Student: This site on KaiB, a circadian clock protein from a Chitinophagaceae bacterium, mixes greasy side chains with arginines and glutamates. How can a nanobody cover the former without stranding the charges?

The target is: MKKKDSDSSSSPVPPPGSARLVLKLYITGSSLNSMRSISNLREICEEHFPGRYSLQVIDVYQQPEVASKEQIVALPLLIKKSPGAERRLIGDMSDRAKVLHVLST

The starting nanobody is: EVQLVESGGGLVQPGGSLRLSCAASGFDFEYFFMSWVRQAPGKGLEWVSYISPSGSIINYADSVKGRFTISRDNSKNTLYLQMNSLRAEDTASYYCAREDIVNNYKYVWGQGTLVTVSS

Computed backbone of the complex, before any changes:
Amino acid sequence: MKKKDSDSSSSPVPPPGSARLVLKLYITGSSLNSMRSISNLREICEEHFPGRYSLQVIDVYQQPEVASKEQIVALPLLIKKSPGAERRLIGDMSDRAKVLHVLST
Amino acid sequence: EVQLVESGGGLVQPGGSLRLSCAASGFDFEYFFMSWVRQAPGKGLEWVSYISPSGSIINYADSVKGRFTISRDNSKNTLYLQMNSLRAEDTASYYCAREDIVNNYKYVWGQGTLVTVSS
Repeated sequence: MKKKDSDSSSSPVPPPGSARLVLKLYITGSSLNSMRSISNLREICEEHFPGRYSLQVIDVYQQPEVASKEQIVALPLLIKKSPGAERRLIGDMSDRAKVLHVLST
Repeated sequence: EVQLVESGGGLVQPGGSLRLSCAASGFDFEYFFMSWVRQAPGKGLEWVSYISPSGSIINYADSVKGRFTISRDNSKNTLYLQMNSLRAEDTASYYCAREDIVNNYKYVWGQGTLVTVSS
């Protein structure tokens, strides 16, 4: 679980069966599109799903073996692993409505 | 080389105000969440506040809500903390921190600036 940044107050335990978003974002080093995708996705997630998502950012240049397992053909790539069906979105995550659609379905 | 340099600390009376600055260099500041963290003498680290890259998302620790304001100027690569209504318990070294979430990572820290609230 991602560490809270802002206070020590705790929320009630979520009900059984509550789902949190499990997200992976694949990037290429410090390229402009990679940095934009991280910034855009993190802001969207903090605005709409505070404390209710898990985001792993993976630099393909540092971990090339994971890219082959996901059959990555273009980067940056967002993959929503759960809840629900796996969804993918390529690009810098600048289209907020499109990103939110992917995260909500 | 990534650098974070805090300034603006000093001695102030209770009820007073200070504005801290953090000058960032060596990275594209506008793309990173930034935080203020403090450490009172002999105590552990306490998160004070964070701000998103665009400035649209801001959070504060309960202990400073309503008294402190975090802000950033991405054109100047600078993070700020306006501290009002200062109390003795706000005495601490204040650190600017950059979040790095690639590969489950550590924060990058500045050197800190000392704030002393004392009569």

Tutor: It needs both packing and polar partners. Every structure and effect here is a prediction; nothing comes from measured binding. Numbering is sequential along each chain, with no antibody scheme. Initially, CDR1 lies on the target's helical face from L32 to E46, CDR2 gathers around target E43, and CDR3 reaches target R42 and the neighbouring strand.

Student: Should Y to K at position 31, with I to R at position 101, be considered a predicted gain-of-binding mutant?

Tutor: No, it loses heavily, with no reliable pose. Binder Y31 in CDR1 rests on target L32, M35, R36 and S39, and I101 in CDR3 on target I38, R42, L55 and V57. Both replacements bring positive charge near an arginine, a plausible penalty. The starting design remains the baseline.

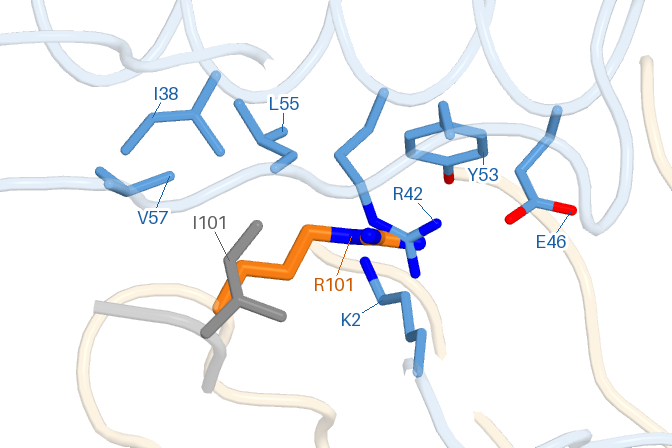
I to R at position 101, overlaid on the baseline pose near target I38, R42, L55 and V57, with old side chains gray, new ones orange and target residues blue. The close-ups each come from a single predicted structure, whose polar contacts are dashed; the discussion ignores those that don't recur across predictions.

Student: Would P to V at position 53 and S to N at position 54 be expected to raise or lower binding?

Tutor: Lower it sharply, most likely. In the baseline's CDR2, P53 leans on target E43, while S54 hydrogen-bonds to it through backbone and side chain. Larger residues may upset that fit, but the mutant has no trustworthy pose to inspect.

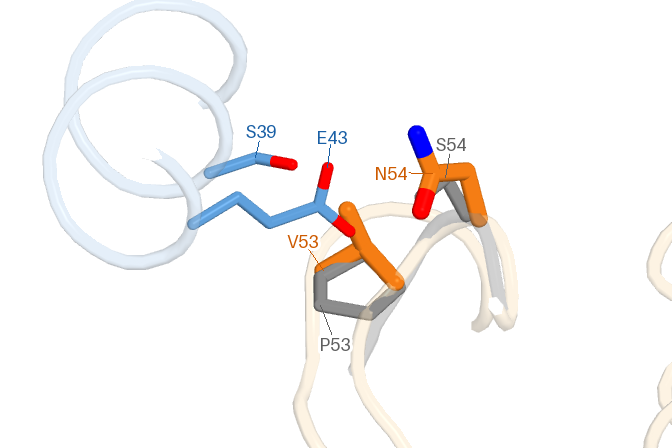
P to V at position 53 and S to N at position 54, overlaid on the baseline pose beside target S39 and E43.

Student: If I introduce Y to M at position 31 and P to E at position 53, does predicted binding go down?

Tutor: Yes, it drops steeply, and the placement becomes uncertain. Methionine gives up the ring lying on the target helix, and the new glutamate may repel target E43.

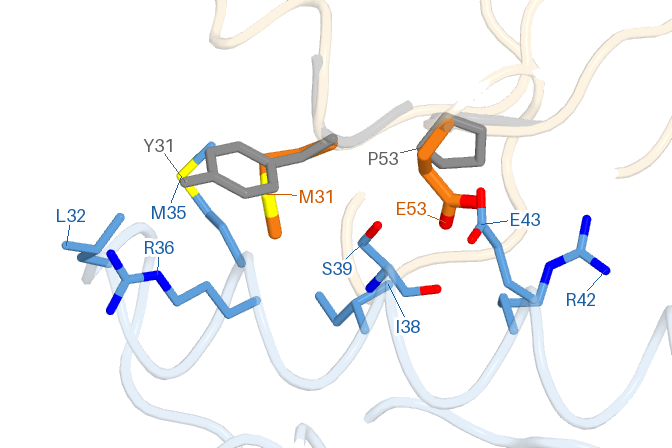
Y to M at position 31 and P to E at position 53, overlaid on the baseline pose near target M35, R36 and E43.

Student: What do F to I at position 32 and I to L at position 57 do to the modelled strength of the complex?

Tutor: They weaken it greatly, leaving no dependable pose. Binder F32 in CDR1 only grazes target M35, while I57 in CDR2 lies against target E43, E46 and E47. These contacts don't explain why such mild replacements cost so much.

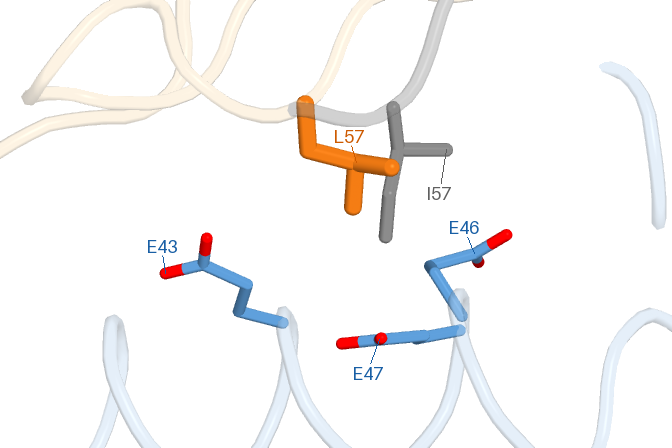
I to L at position 57 beside target E43, E46 and E47.

Student: Is F to Y at position 33, with I to R at position 57, a predicted gain?

Tutor: No, a large loss, with no settled pose. Binder F33 in CDR1 covers target R42, E43 and E46, perhaps leaving little room for a hydroxyl. Arginine looks suited to the target glutamates around position 57, but charge matching doesn't rescue this pair.

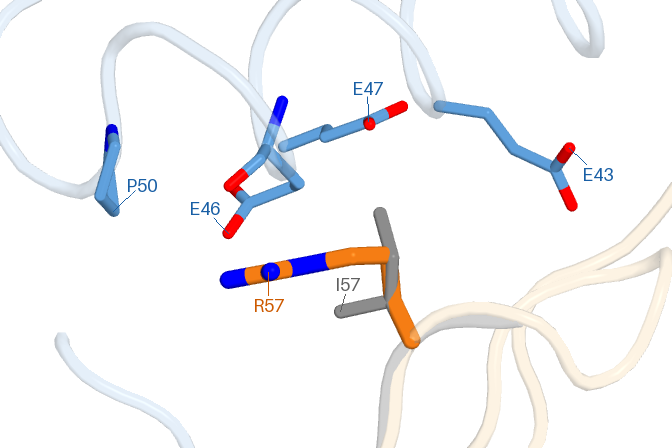
I to R at position 57, overlaid on the baseline pose near target E43, E46 and E47.

Student: Are Y to W at position 31 and S to N at position 54 predicted to raise or lower binding?

Tutor: Lower it a great deal, by prediction, and the pose is unresolved. Tryptophan may be too bulky against the target helix, or asparagine may spoil serine's bonds to target E43.

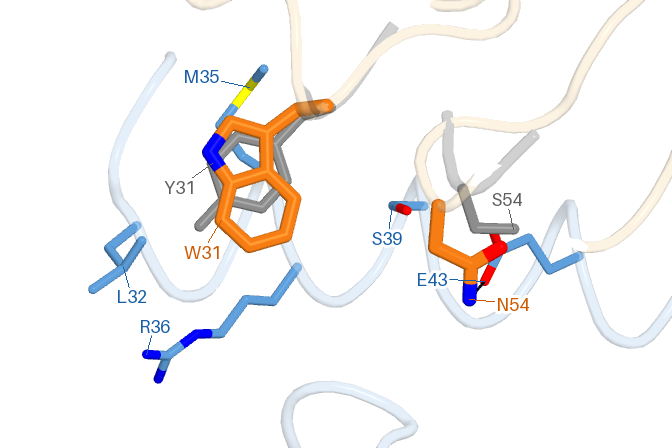
Y to W at position 31 and S to N at position 54 near target L32, M35, R36, S39 and E43.

Student: With S to D at position 52 and P to Y at position 53, does predicted binding fall?

Tutor: Yes, severely, with no credible pose. Binder S52 in CDR2 hydrogen-bonds to target E43. Aspartate would confront that acid with another, while tyrosine adds bulk next door.

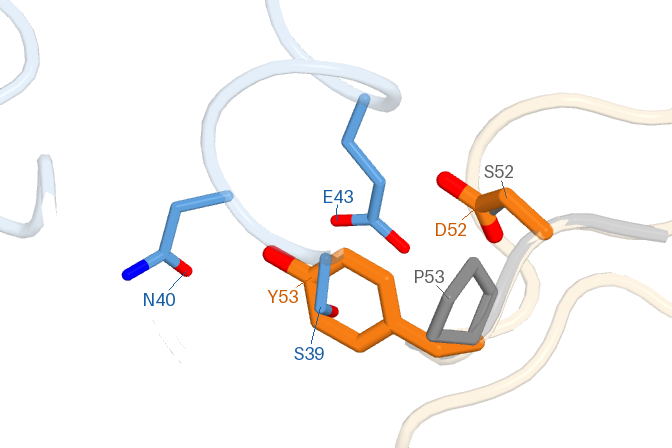
S to D at position 52 and P to Y at position 53, overlaid on the baseline pose near target S39, N40 and E43.

Student: What do P to G at position 53 and S to I at position 54 do to the complex?

Tutor: They weaken it in the model. The pose shifts, binder G53 makes no consistent contact, and I54 rests against target E43 without serine's hydrogen bonds. That suggests packing is a poor substitute there. The baseline stands.

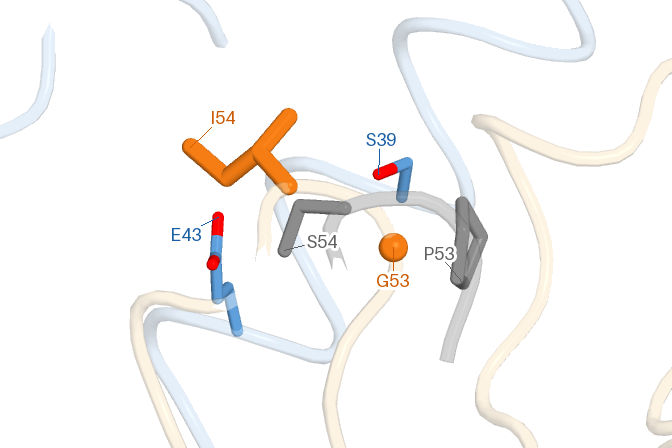
P to G at position 53 and S to I at position 54 beside target S39 and E43.

Student: Does Y to F at position 31, with I to L at position 101, count as a predicted gain?

Tutor: Yes, it is predicted to gain binding and becomes the baseline. The pose shifts, and binder F31 still covers target L32, M35, R36 and S39, so the hydroxyl appears dispensable. Binder L101 keeps target R42 and V57 but leaves I38 and L55. The contacts don't reveal which replacement helps, or why.

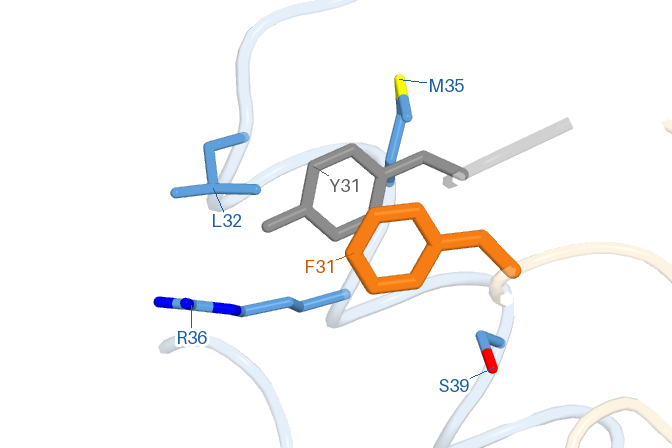
Y to F at position 31 against target L32, M35, R36 and S39.

Student: Relative to that baseline, would P to R at position 53 and E to V at position 99 be expected to raise or lower binding?

Tutor: Lower it drastically, most likely, with no reliable placement. Valine removes the salt bridge from binder E99 in CDR3 to target R42. Arginine may also crowd the spot where proline now just brushes target S39 and E43.

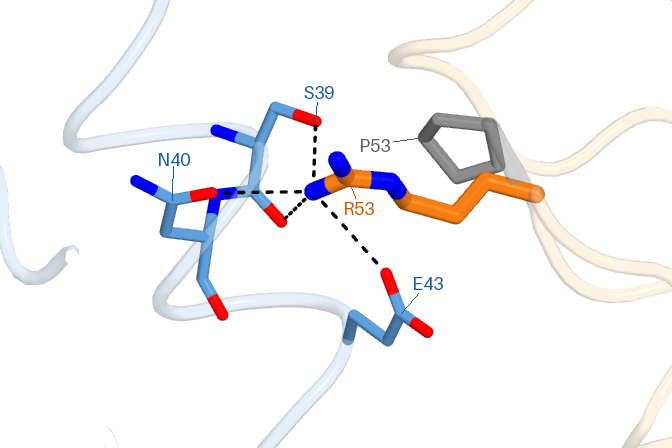
P to R at position 53 near target S39, N40 and E43.

Student: If I make F to V at position 33 and L to M at position 101, does predicted binding go down?

Tutor: Yes, a long way, and the pose is uncertain. Both binder residues lie against target R42. Valine probably covers less than the ring, and methionine is floppier than leucine.

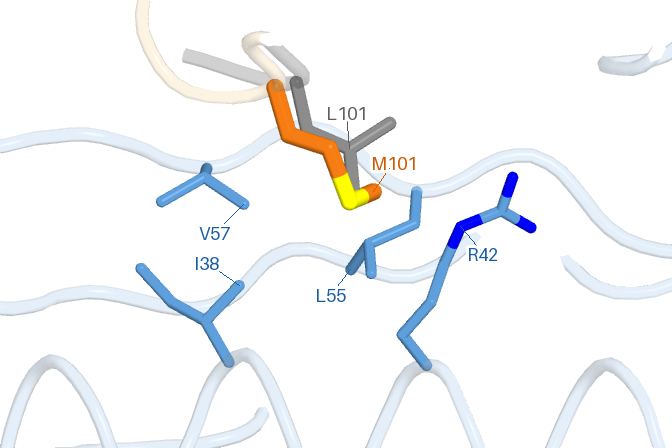
L to M at position 101 near target I38, R42, L55 and V57.

Student: How do S to K at position 52 and Y to A at position 105 affect the modelled complex?

Tutor: They weaken it greatly, and no convincing pose emerges. Lysine complements target E43 in charge but may be too long for serine's place. Alanine removes the hydrogen bond that binder Y105, in CDR3, makes to the backbone of target L55.

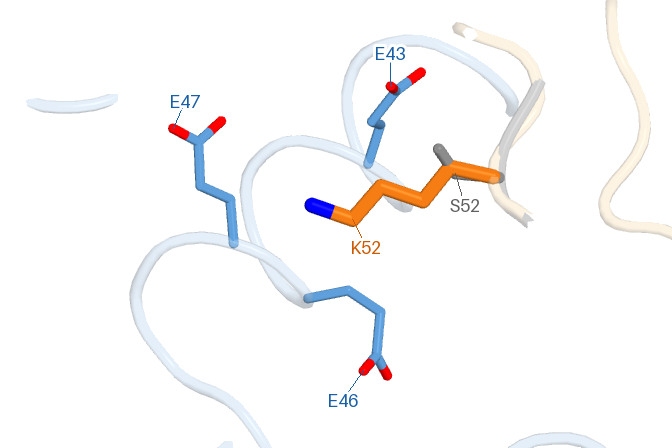
S to K at position 52, overlaid on the baseline pose near target E43, E46 and E47.

Student: Is F to L at position 31, with Y to V at position 107, expected to gain binding?

Tutor: No, it loses badly and lacks a dependable pose. Leucine is greasy but offers the target helix no flat ring. Binder Y107 in CDR3 only skims target K4 and S11, though it might also support its own loop.

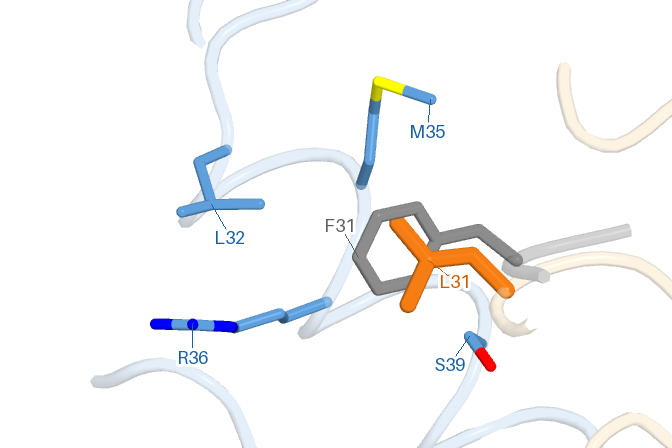
F to L at position 31 against target L32, M35, R36 and S39.

Student: Would Y to P at position 105 and K to S at position 106 be expected to raise or lower binding?

Tutor: Raise it, most likely, and this becomes the baseline. Binder P105 gives up the bond to target L55 and only grazes target K3; position 106 has no stable contact before or after. But the pose shifts: binder V102 now meets target I27, and N103 hydrogen-bonds to the backbone of target D59. The benefit may come indirectly, through a repositioned CDR3.

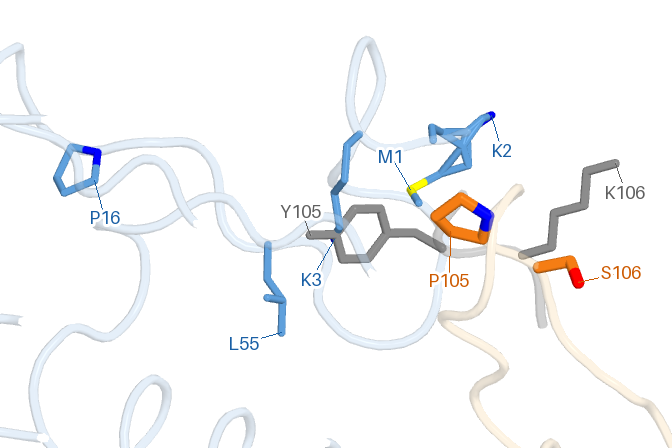
Y to P at position 105 and K to S at position 106 near target K3 and L55.

Student: With F to H at position 33 and S to A at position 52, does predicted binding drop?

Tutor: Yes, steeply, leaving the pose in doubt. Histidine puts a smaller, polar ring over target R42, E43 and E46, and alanine lacks the hydroxyl that bonds to target E43. Either could be responsible.

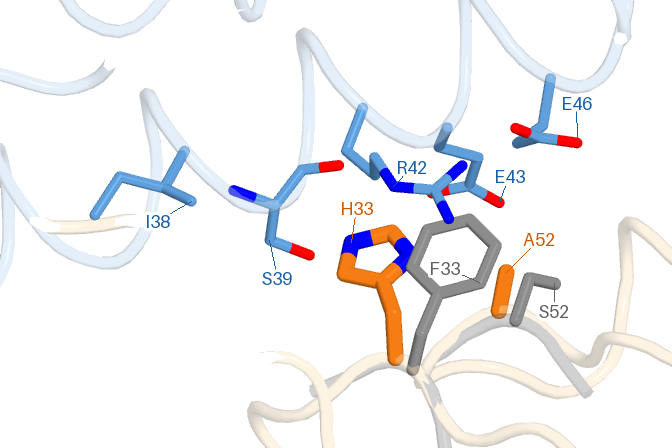
F to H at position 33 and S to A at position 52 near target R42, E43 and E46.

Student: What do F to V at position 31 and Y to R at position 107 do to predicted strength?

Tutor: They reduce it greatly, with no settled pose. Valine probably covers too little of the target helix, and arginine displaces a tyrosine that now hydrogen-bonds to target S10.

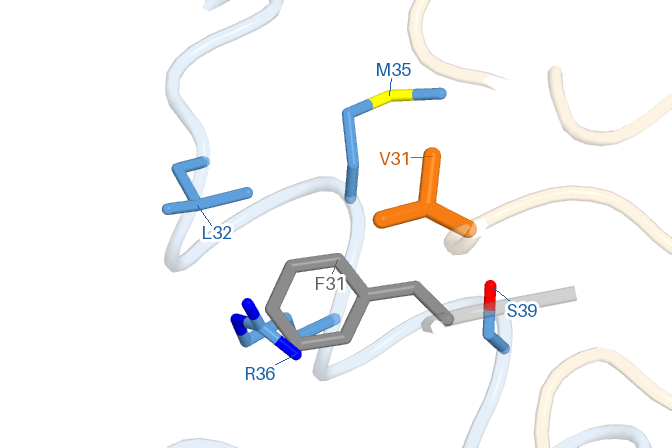
F to V at position 31 near target L32, M35, R36 and S39.

Student: Should F to W at position 31, with S to E at position 54, be considered a predicted gain?

Tutor: No, it is a major loss, without a trustworthy pose. Glutamate turns a hydrogen-bond donor to target E43 into a like charge. Tryptophan is again paired with a replacement at 54, so its own effect stays unknown.

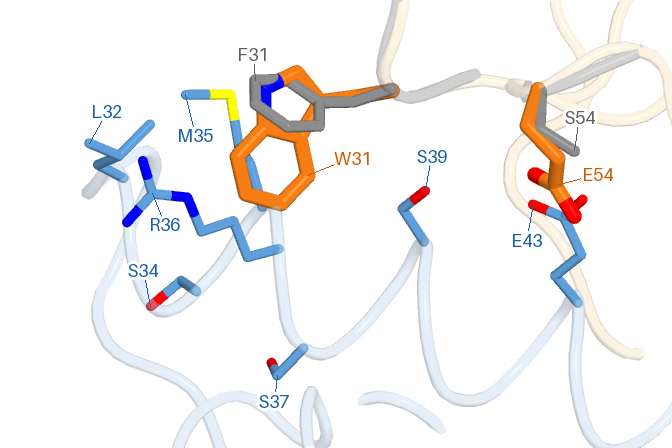
F to W at position 31 and S to E at position 54, overlaid on the baseline pose near target M35, R36 and E43.

Student: Are D to N at position 28 and F to P at position 31 expected to raise or lower binding?

Tutor: Lower it sharply, by prediction, with no clear placement. Binder D28 in CDR1 rests on target M35, and asparagine keeps its size while dropping the charge. Proline removes the aromatic surface and may distort the loop.

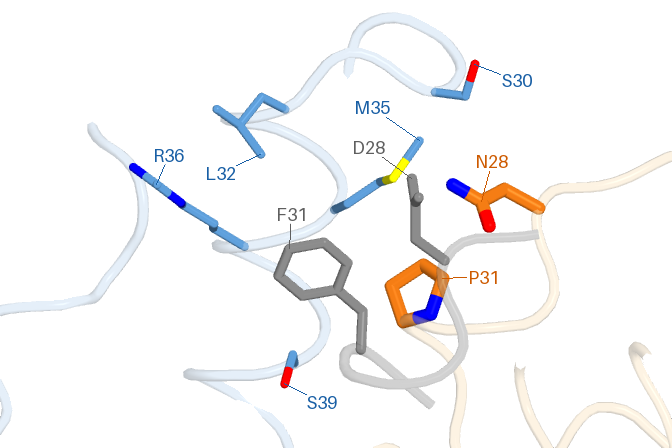
D to N at position 28 and F to P at position 31 near target L32, M35 and R36.

Student: If I introduce P to S at position 53 and I to V at position 57, does predicted binding go down?

Tutor: No, it goes up, and both replacements are kept. The pose shifts, and where proline only brushed the target, binder S53 hydrogen-bonds to target S39. Binder V57 leaves target E43 but still lies against E46 and E47. Small side chains may let CDR2 settle better, though neither replacement is tested alone.

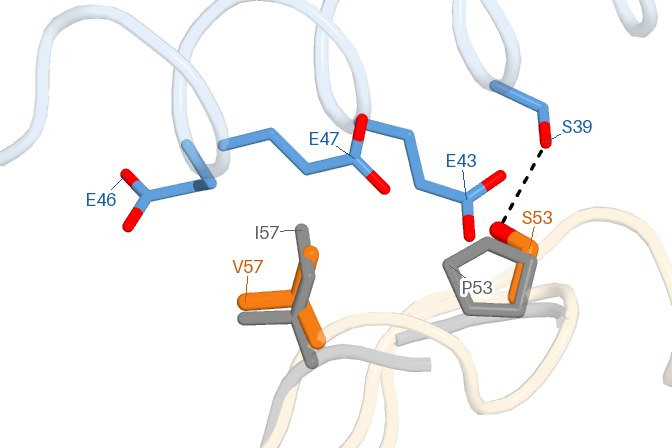
P to S at position 53 and I to V at position 57 beside target S39, E43, E46 and E47.

Student: Which design comes out best?

Tutor: That one, which carries F31, S53, V57, L101, P105 and S106. Its predicted binding is far better than the start's, and its interface is modelled with confidence.

Its sequence is: EVQLVESGGGLVQPGGSLRLSCAASGFDFEFFFMSWVRQAPGKGLEWVSYISSSGSVINYADSVKGRFTISRDNSKNTLYLQMNSLRAEDTASYYCAREDLVNNPSYVWGQGTLVTVSS

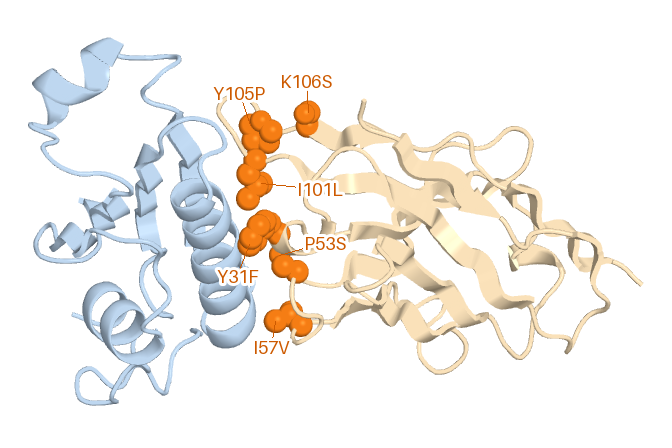
The final complex, with the target pale blue, the binder pale orange and side chains that differ from the start as orange spheres.

Student: So what does this target want from a binder?

Tutor: The predictions favor phenylalanine rings at binder positions 31 and 33, one over target L32, M35, R36 and S39, the other over target R42, E43 and E46. In CDR2 they favor small hydrogen-bond donors: serines at 52, 54 and 56 for target E43, and at 53 for target S39. Beside them, binder Y50 bonds to target E46, and a compact valine fits at 57. In CDR3, binder E99 pairs with target R42, L101 lies against that arginine, V102 meets target I27, and N103 bonds to target V57, D59, Q62 and Q63.

Because replacements come in pairs, individual blame is an inference. Still, the predictions argue against losing either ring or the salt bridge, adding positive charge beside the target's arginines, and putting bulky or charged side chains at binder positions 52 to 54.